# Side-chain swaps in a minibinder for a Treponema pyrophosphokinase

The target is 2-amino-4-hydroxy-6-hydroxymethyldihydropteridine pyrophosphokinase from Treponema.

Target sequence: MKNAVVLGLGSNASLCRNGRMLESMHILEKACRALALFIDDMHVSSVYETPPMYVKEQKNFYNMALCGFFGGDPFELLQLTQKVEAEYGRDRLNEIRFGPRSLDIDIELFGDMRIRTDSLEIPHPRLCERAFVLIPMLEILPLCADIQNGTFYENCLKSADGSGIKKFCGPFKIT

Starting binder sequence: VEEAIRRVRERLEAPVGAGDFPEAHRTLYRMAAETMKALPREDQKEAAEGLIDVLRELEDAEARSQ

Here is the predicted structure of the unmutated complex.
């Protein structure tokens, strides 16, 4: 049995000299390719940039969403997303050059399930408050016919503060 | 499962071309996913975990060639 799933991805790698802002893009793109091993019929959103709220560090955050189908249960998906997060979010090069790199992968939706355990909460508990998730998610939901909650999340976005969030680049070509 | 992972590793390592890396890798990633899905459902999580390791190894090799 396959369930429609939505994942939110984020990376806050710093823009570096010579246009090295691509580190976040490379991290996100490679994560998407790994996720495509087990997420069927995957659709990815554009990548959105959120300026830092606190200008001291001047690090931008990059967010995207993807949807598709997964044949296992939510805990299997969590284990796989944690594997991808650990493998692609680890800074293996130049730890002292540009500071830490990060990759966050959250399960936003898993079919119509509601799960609340110590290790996993679906829908994500803060999803309706997070414009940086809602904006990319709503971009792709029309492509994910089995997800029925579009109108609800459109209404969430009306109350969420999305100011400052801008499209950075179009969707990666994963498939 | 181990045999399936080994077969994918062999294919992913063999066809790497220098100038066409991203497109060649997309084709290979699709083939890896298809190989994984041919396994029984109960084996697919373990296979996916192993294939993630294979992909990481190839991308590390790509980074070193830069």
């Amino acid at each position: 049995m396959k369930n429609a799933v939505v994942l939110g991805l984020g990376s806050n790698a710093s823009l570096c000299r010579n246009g090295r802002m691509l580190e976040s893009m490379h991290i996100l793109e490679k994560a998407c390719r790994a996720l495509a091993l087990f997420i069927d019929d995957m659709h990815v959103s554009s990548v959105y940039e959120t300026p830092p709220m606190y200008v001291k560090e001047q690090k931008n955050f990059y967010n995207m969403a993807l949807c598709g189908f997964f044949g296992g249960d939510p805990f299997e998906l969590l284990q796989l997303t944690q594997k991808v997060e650990a493998e692609y979010g680890r800074d293996r090069l130049n730890e002292i050059r540009f500071g830490p790199r990060s990759l966050d992968i959250d399960i936003e939706l898993f079919g119509d399930m509601r799960i609340r355990t110590d290790s996993l909460e679906i829908p994500h508990p803060r999803l309706c408050e997070r414009a940086f998730v809602l904006i990319p998610m709503l971009e792709i939901l029309p492509l994910c016919a089995d997800i029925q909650n579009g109108t609800f999340y459109e209404n969430c976005l009306k109350s969420a503060d999305g100011s400052g969030i801008k499209k950075f680049c179009g969707p990666f070509k994963i498939t | 499962v181990e045999e399936a992972i080994r077969r994918v590793r062999e294919r992913l390592e063999a066809p790497v071309g220098a100038g066409d890396f991203p497109e060649a890798h997309r084709t290979l990633y699709r083939m890896a996913a298809e190989t994984m899905k041919a396994l029984p459902r109960e084996d697919q999580k373990e296979a996916a975990e192993g294939l993630i390791d294979v992909l990481r190894e190839l991308e590390d090799a790509e980074a070193r060639s830069q």

All structures and outcomes here come from a structural model and, however plausible, remain untested by experiment.

## 1. L51W

L51W is predicted to bind far worse than the starting design, which remains the incumbent. Leu51, in the binder's third helix, only grazes the target's Leu37. With tryptophan there, the model cannot place the binder reliably, perhaps because the large, rigid ring does not fit where leucine did.

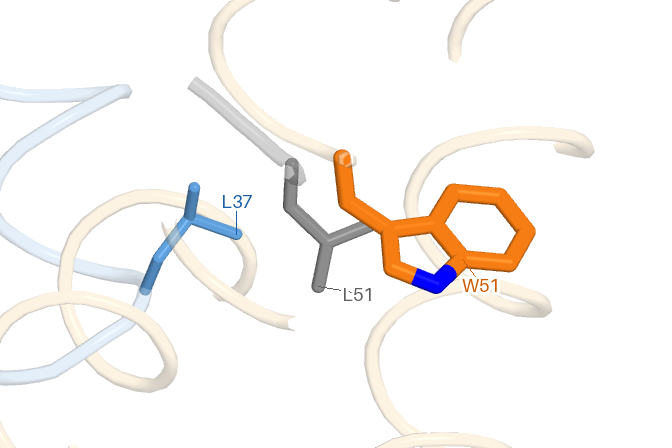
L51W near the target's Leu37, laid onto the earlier pose, with the old side chain gray, the new one orange and target residues blue. The close-ups each come from a single predicted structure, whose polar contacts are dashed; the description keeps to bonds found in a majority of the models.

## 2. A33G/L51P/L55I

By the model, A33G/L51P/L55I is much less likely to bind, and it is dropped. All three binder positions face the target's Leu37: Ala33, in the second helix, and Leu51 lightly, Leu55 more closely. No dependable pose remains. Glycine loosens helices and proline breaks their backbone hydrogen bonding, so damage to the fold is plausible, though no single swap can be blamed.

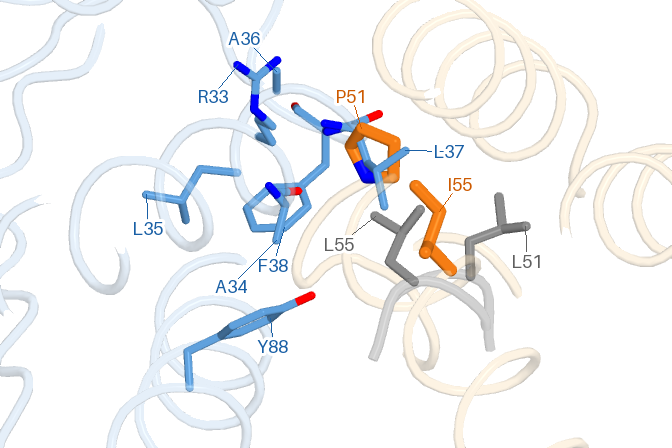
L55I and L51P, overlaid on the earlier pose near the target's Leu37, Phe38 and Tyr88.

## 3. R26Y/K37F/E49D

R26Y/K37F/E49D is predicted to weaken binding greatly and is set aside. In the incumbent, the binder's Arg26 has no lasting partner, its Lys37 brushes the target's Asp40, and its Glu49 rests against the target's Leu80. The new design finds no clear placement. Two charged residues become aromatic, and aspartate has less reach and less helical tendency than glutamate, but these effects cannot be separated.

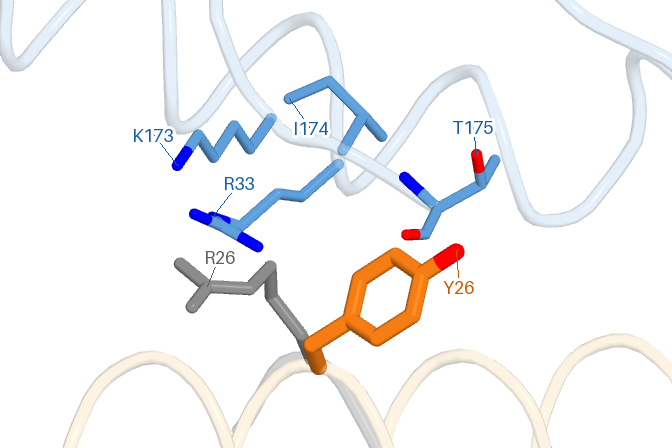
R26Y, superimposed on the earlier pose near the target's Arg33, Ile174 and Thr175.

## 4. K37W/R41H/E59R

With K37W/R41H/E59R, predicted binding is far worse, so the incumbent stays. The binder's Arg41 had donated a hydrogen bond to the backbone of the target's Gly71, and its Glu59 lay against the target's Lys30 and Tyr88. The new pose is uncertain. Histidine may be too short for that bond, an arginine could repel Lys30, and tryptophan adds bulk near the target's Asp40.

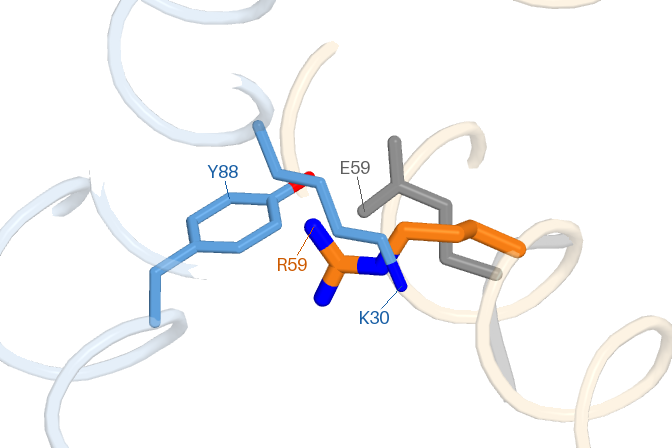
E59R, laid onto the earlier pose beside the target's Lys30 and Tyr88.

## 5. R41M

R41M alone makes the binder much less likely to bind, by the model, and is not kept. Methionine is long and flexible like arginine, but it is uncharged and cannot donate the hydrogen bond to the target's Gly71. The model no longer settles on a pose, which suggests that this end of the third helix needs a polar, positive tip facing the target's loop.

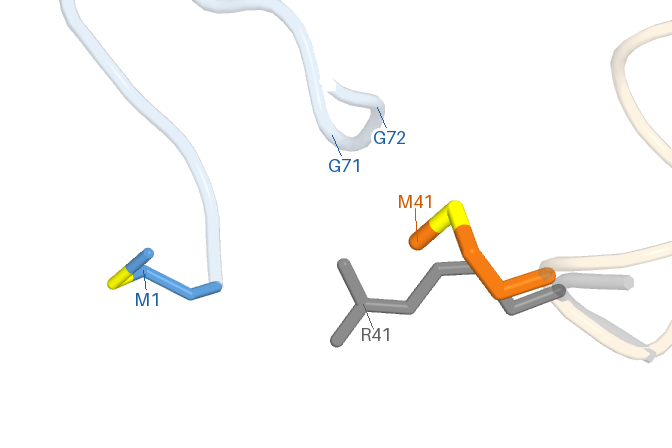
R41M, overlaid on the earlier pose near the target's Met1, Gly71 and Gly72.

## 6. M36I

M36I is predicted to strengthen binding and becomes the incumbent. In the binder's second helix, isoleucine leans on the target's Leu37 just as methionine did, while the binder's Arg26 gains contact with the target's Thr175. The stiffer, branched side chain may seat the helix differently, although the contacts explain the gain only in part.

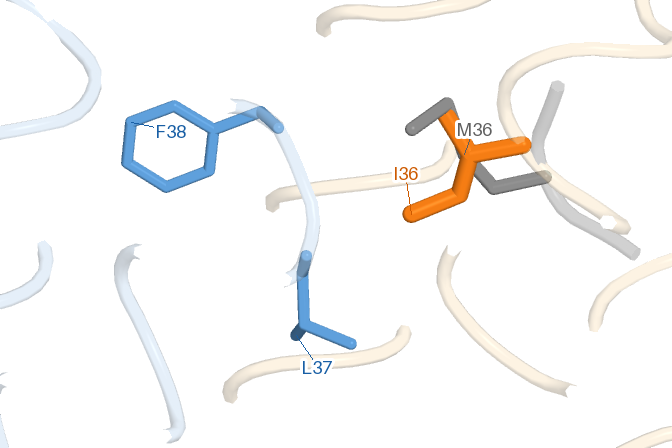
M36I beside the target's Leu37 and Phe38.

## 7. I36M/L55G/A63E

I36M/L55G/A63E is predicted to bind far better and takes over as the incumbent. The binder's restored Met36 now meets the target's Phe38 instead of Leu37. Gly55 only skims the target's Leu37, which leucine had pressed against, and Tyr88. Near the end of the third helix, Glu63 forms a salt bridge with the target's Lys30, where alanine had no partner.

The second helix also changes its contacts. Its Leu28 and Ala32 now meet Leu37 and its Tyr29 reaches the target's Thr175, while its Ala33 leaves Leu37 and its Arg26 leaves the target's Ile174 and Thr175. Removing the side chain at 55 may make room for this arrangement, but this design alone cannot apportion the credit.

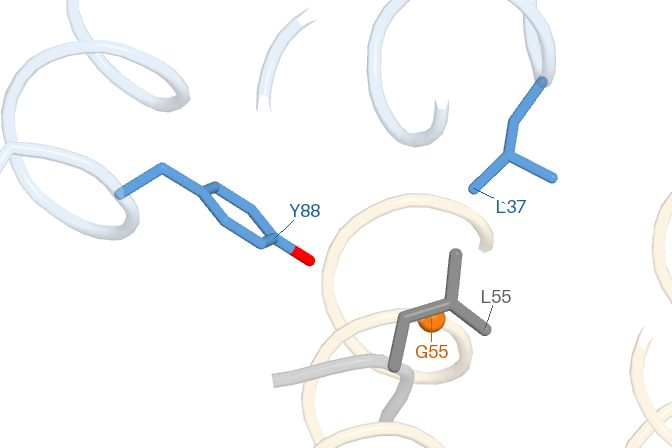
L55G beside the target's Leu37 and Tyr88.

## 8. R30E/A33E/E63A

R30E/A33E/E63A leaves predicted binding about the same, and the incumbent is retained. Binder positions 30 and 33 have no persistent target contact before or after, which probably explains why they accept glutamate. Ala63 gives up the salt bridge to the target's Lys30. At the target's Gly71, the binder's Arg41 regains its hydrogen bond as its Gln44 loses contact.

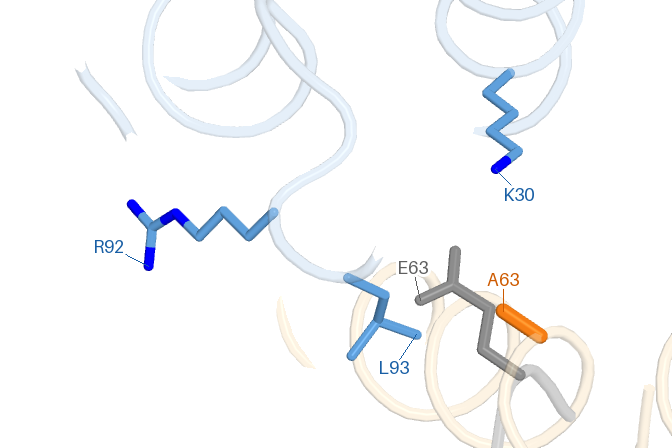
E63A with the target's Lys30, Arg92 and Leu93.

## 9. E63S

By the model, E63S is about as likely to bind as the incumbent, which stays. Serine is short and neutral, so the salt bridge to the target's Lys30 disappears, while the binder's Arg41 again bonds to the target's Gly71. The bridge seems dispensable, as charge pairs at an interface's edge often are, because water competes for both partners.

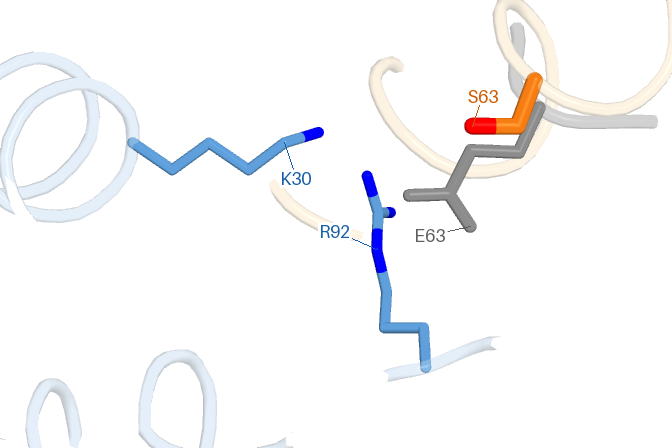
E63S near the target's Lys30 and Arg92.

## 10. Y29I/A32V/Q44M

Y29I/A32V/Q44M is predicted to weaken binding severely and is discarded. The binder's Tyr29 had lain against the target's Ala36 and Thr175, whereas isoleucine merely brushes its Leu37. Val32 keeps alanine's contact with Leu37, but Met44 lacks glutamine's contact with the target's Gly71. The binder shifts, and its Met36 leaves the target's Phe38. Both the lost ring and the added bulk at 32 could unseat the second helix.

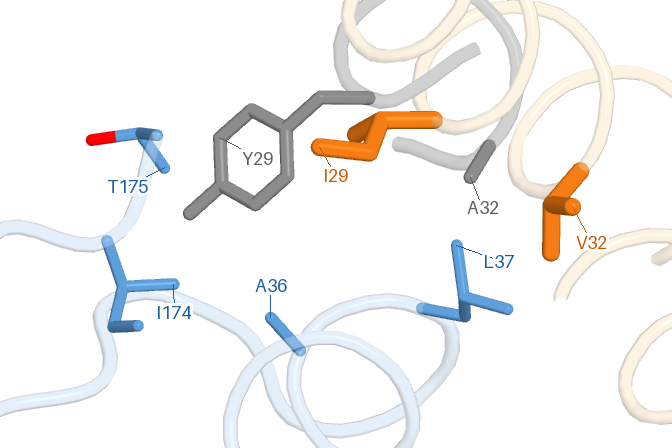
Y29I and A32V with the target's Ala36, Leu37, Ile174 and Thr175.

## 11. E63A

E63A on its own is predicted to bind about as well as the incumbent and does not replace it. The salt bridge to the target's Lys30 goes, as does the contact between the binder's Ile52 and the target's Val84. This design differs from the starting sequence only by L55G, so it isolates that swap. The large predicted gain over the start can therefore be traced to glycine at 55, plausibly through the room it leaves around the target's Leu37.

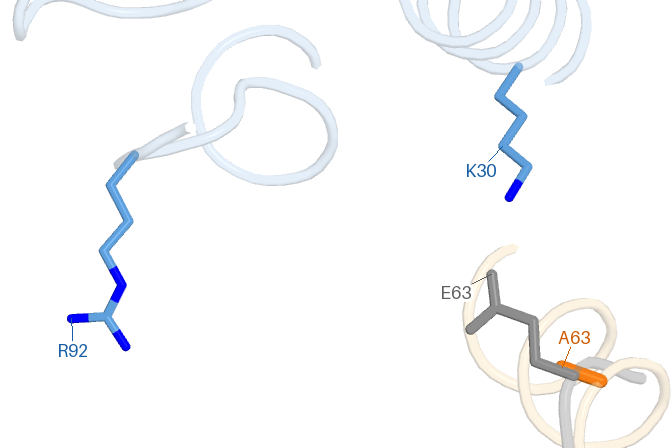
E63A near the target's Lys30 and Arg92.

## 12. I52M/R56Y/E63Q

The model finds I52M/R56Y/E63Q far less likely to bind, and the incumbent stands. The binder's Ile52 had nestled among the target's Phe38, Lys83 and Val84. Its Arg56 lay against the target's Tyr88 and made hydrogen bonds involving the backbone at Glu87 and Tyr88, despite the like charge of the target's Arg92 nearby. No reliable pose survives. Since the salt bridge from 63 has seemed expendable, the swaps at 52 and 56 are the likelier causes.

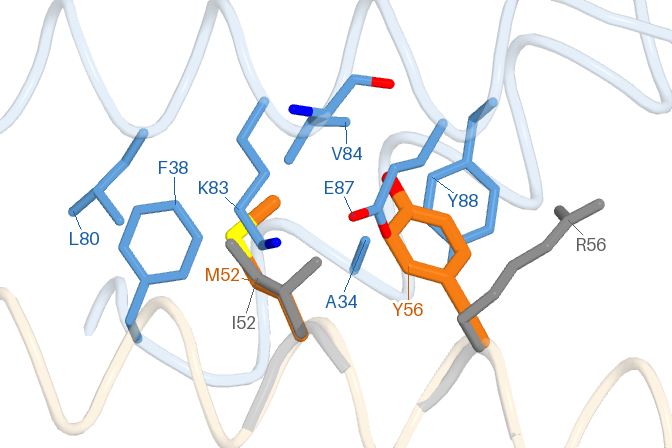
I52M and R56Y, laid onto the earlier pose near the target's Phe38, Lys83, Val84, Glu87 and Tyr88.

## 13. Y29L/I52Q/E63Q

Predicted binding is much worse for Y29L/I52Q/E63Q, which is not carried forward. The model cannot dock it with confidence. On the binder, Leu29 lacks the ring that met the target's Ala36 and Thr175, and Gln63 cannot form a salt bridge. Gln52 brings a polar amide to the oily patch at the target's Phe38 and Val84, where shedding water would be costly. Either 29 or 52 could account for the result.

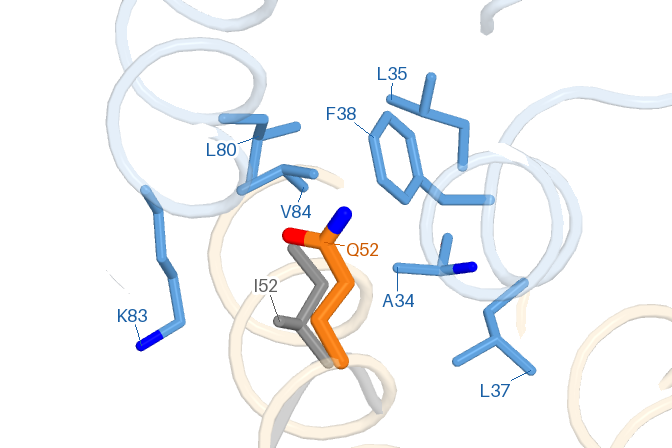
I52Q, superimposed on the earlier pose near the target's Phe38, Leu80, Lys83 and Val84.

## 14. T35V/Q44E/E63A

T35V/Q44E/E63A is predicted to weaken binding sharply, leaving the incumbent in place. The pose becomes unreliable. E63A is neutral alone, so suspicion falls on the other swaps. The binder's Thr35 has no regular target contact, while its Gln44 touches the target's Gly71. A glutamate there might be repelled by that loop's carbonyls or its Asp73, though valine could also disturb the binder's own fold.

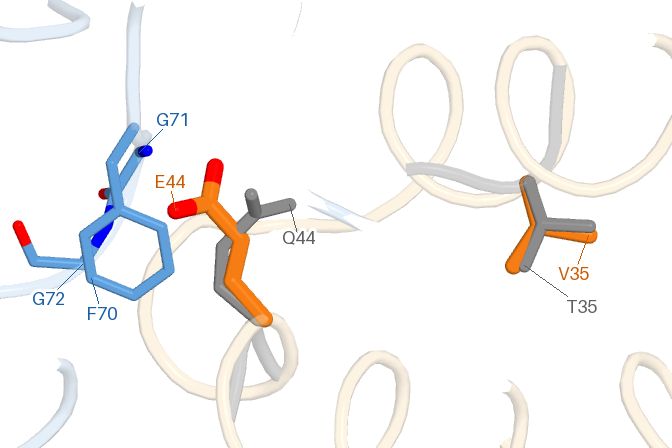
Q44E and T35V, overlaid on the earlier pose near the target's Phe70, Gly71 and Gly72.

## 15. R41K

R41K makes little difference to predicted binding, and the incumbent keeps its arginine. Both side chains lightly touch the target's Gly71, Gly72 and Asp73, and lysine also grazes its Glu76. Elsewhere, the target's Arg17 pairs with the binder's Glu59 but also meets the like charge of its Arg56. The binder loses the Ile52 contact with Val84 and the Arg56 backbone bond to Tyr88 on the target. Set beside R41M, this suggests that positive charge matters at 41, although the two swaps start from different incumbents.

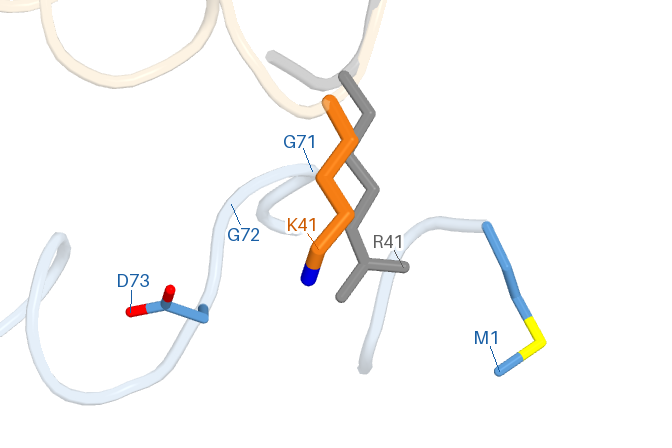
R41K beside the target's Met1, Gly71, Gly72 and Asp73.

## 16. Y29F/D60M/E63R

Y29F/D60M/E63R is far less likely to bind, by the model, and is dropped. No trustworthy placement emerges. The binder's Phe29 keeps the ring that met the target's Ala36 and Thr175 but lacks the hydroxyl, and Met60 replaces an aspartate with no stable partner. Arg63 could turn attraction to the target's Lys30 into repulsion, a harsher change than removing the charge. The contacts do not single out a cause.

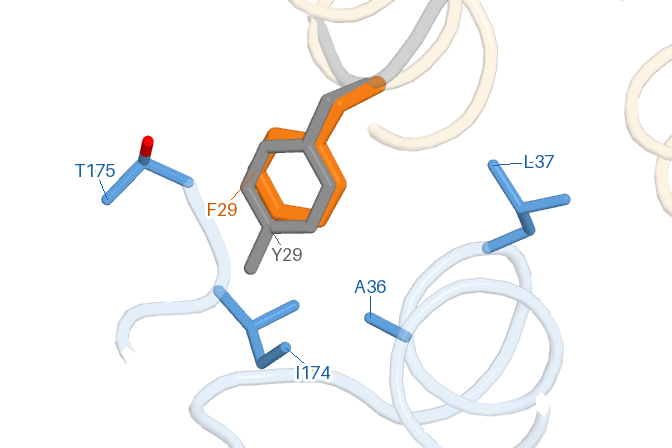
Y29F, laid onto the earlier pose near the target's Ala36, Leu37, Ile174 and Thr175.

## 17. L51M/I52Y/G55V

L51M/I52Y/G55V is predicted to bind far worse, so the incumbent remains. Locally the contacts look richer. The binder's Met51 sits more firmly on the target's Leu37 than leucine did. Tyr52 leaves the target's Val84 but keeps Phe38 and Lys83, reaches Ala34 and Tyr88, and hydrogen bonds to Glu87. Val55, like glycine, only skims Leu37 and Tyr88, and the binder's Lys45 gains a salt bridge to the target's Glu76.

However, the binder's Leu28 and Ala32 lose Leu37, and its Met36 loses Phe38. Added bulk on the third helix appears to lift the second away from the target, a cost that the new contacts do not repay.

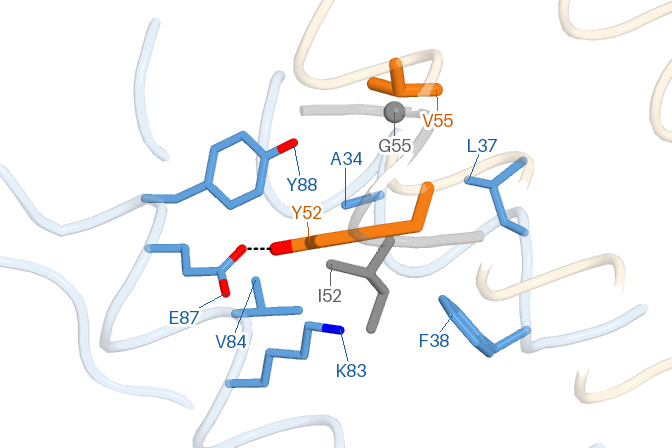
I52Y and G55V with the target's Ala34, Leu37, Phe38, Lys83, Val84, Glu87 and Tyr88.

## 18. A48P

A48P is predicted to weaken binding drastically and is not kept. The binder's Ala48 fits against the target's Phe38 and Leu80, and with proline the model finds no convincing pose. Proline lacks the backbone amide hydrogen that a helix needs, so it probably kinks the third helix where it meets the target.

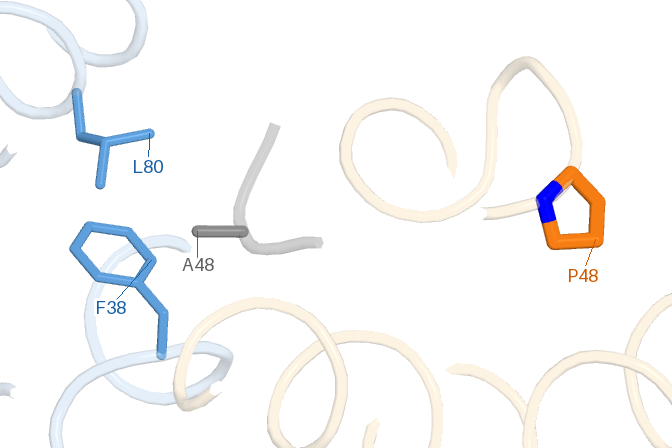
A48P, overlaid on the earlier pose beside the target's Phe38 and Leu80.

## What the target wants from a binder

The best design overall is design 7, which differs from the start by L55G/A63E. It is predicted to bind far better than the start, and its interface is modelled with confidence.

Final binder sequence: VEEAIRRVRERLEAPVGAGDFPEAHRTLYRMAAETMKALPREDQKEAAEGLIDVGRELEDAEERSQ

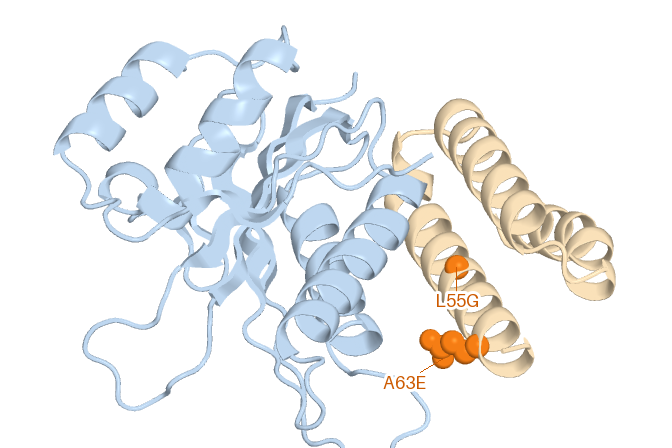
The final complex, with the target pale blue, the binder pale orange and the side chains that differ from the start as orange spheres.

The predictions favor a close fit of two binder helices around the target's Leu37 and Phe38. On the second helix, Leu28 and a small Ala32 meet Leu37, a nonpolar Met36 meets Phe38, and the Tyr29 ring lies against the target's Ala36 and Thr175. On the third, a small Ala48 and an aliphatic Ile52 cover the patch formed by the target's Phe38, Leu80 and Val84. The clearest gain comes from glycine at 55. Every design that replaces Tyr29 or Ile52 fares far worse in the model, though always with other swaps present.

Around this core, the predictions favor a long, positive side chain at binder position 41, near the target's Gly71 loop. The best design also keeps polar pairings from binder to target: Lys45 with Gln79, Asp53 with Lys83, Arg56 with the backbone at Glu87 and Tyr88, and Glu59 with Lys30 and Arg33. None of these is tested alone. Binder position 63 accepts glutamate, serine or alanine, and positions 30 and 33 accept glutamate.

The predictions argue against proline within the third helix, tryptophan at 51 and methionine at 41. Less certainly, they disfavor added bulk across 51, 52 and 55, an acid at 44, and positive charges facing the target's Lys30.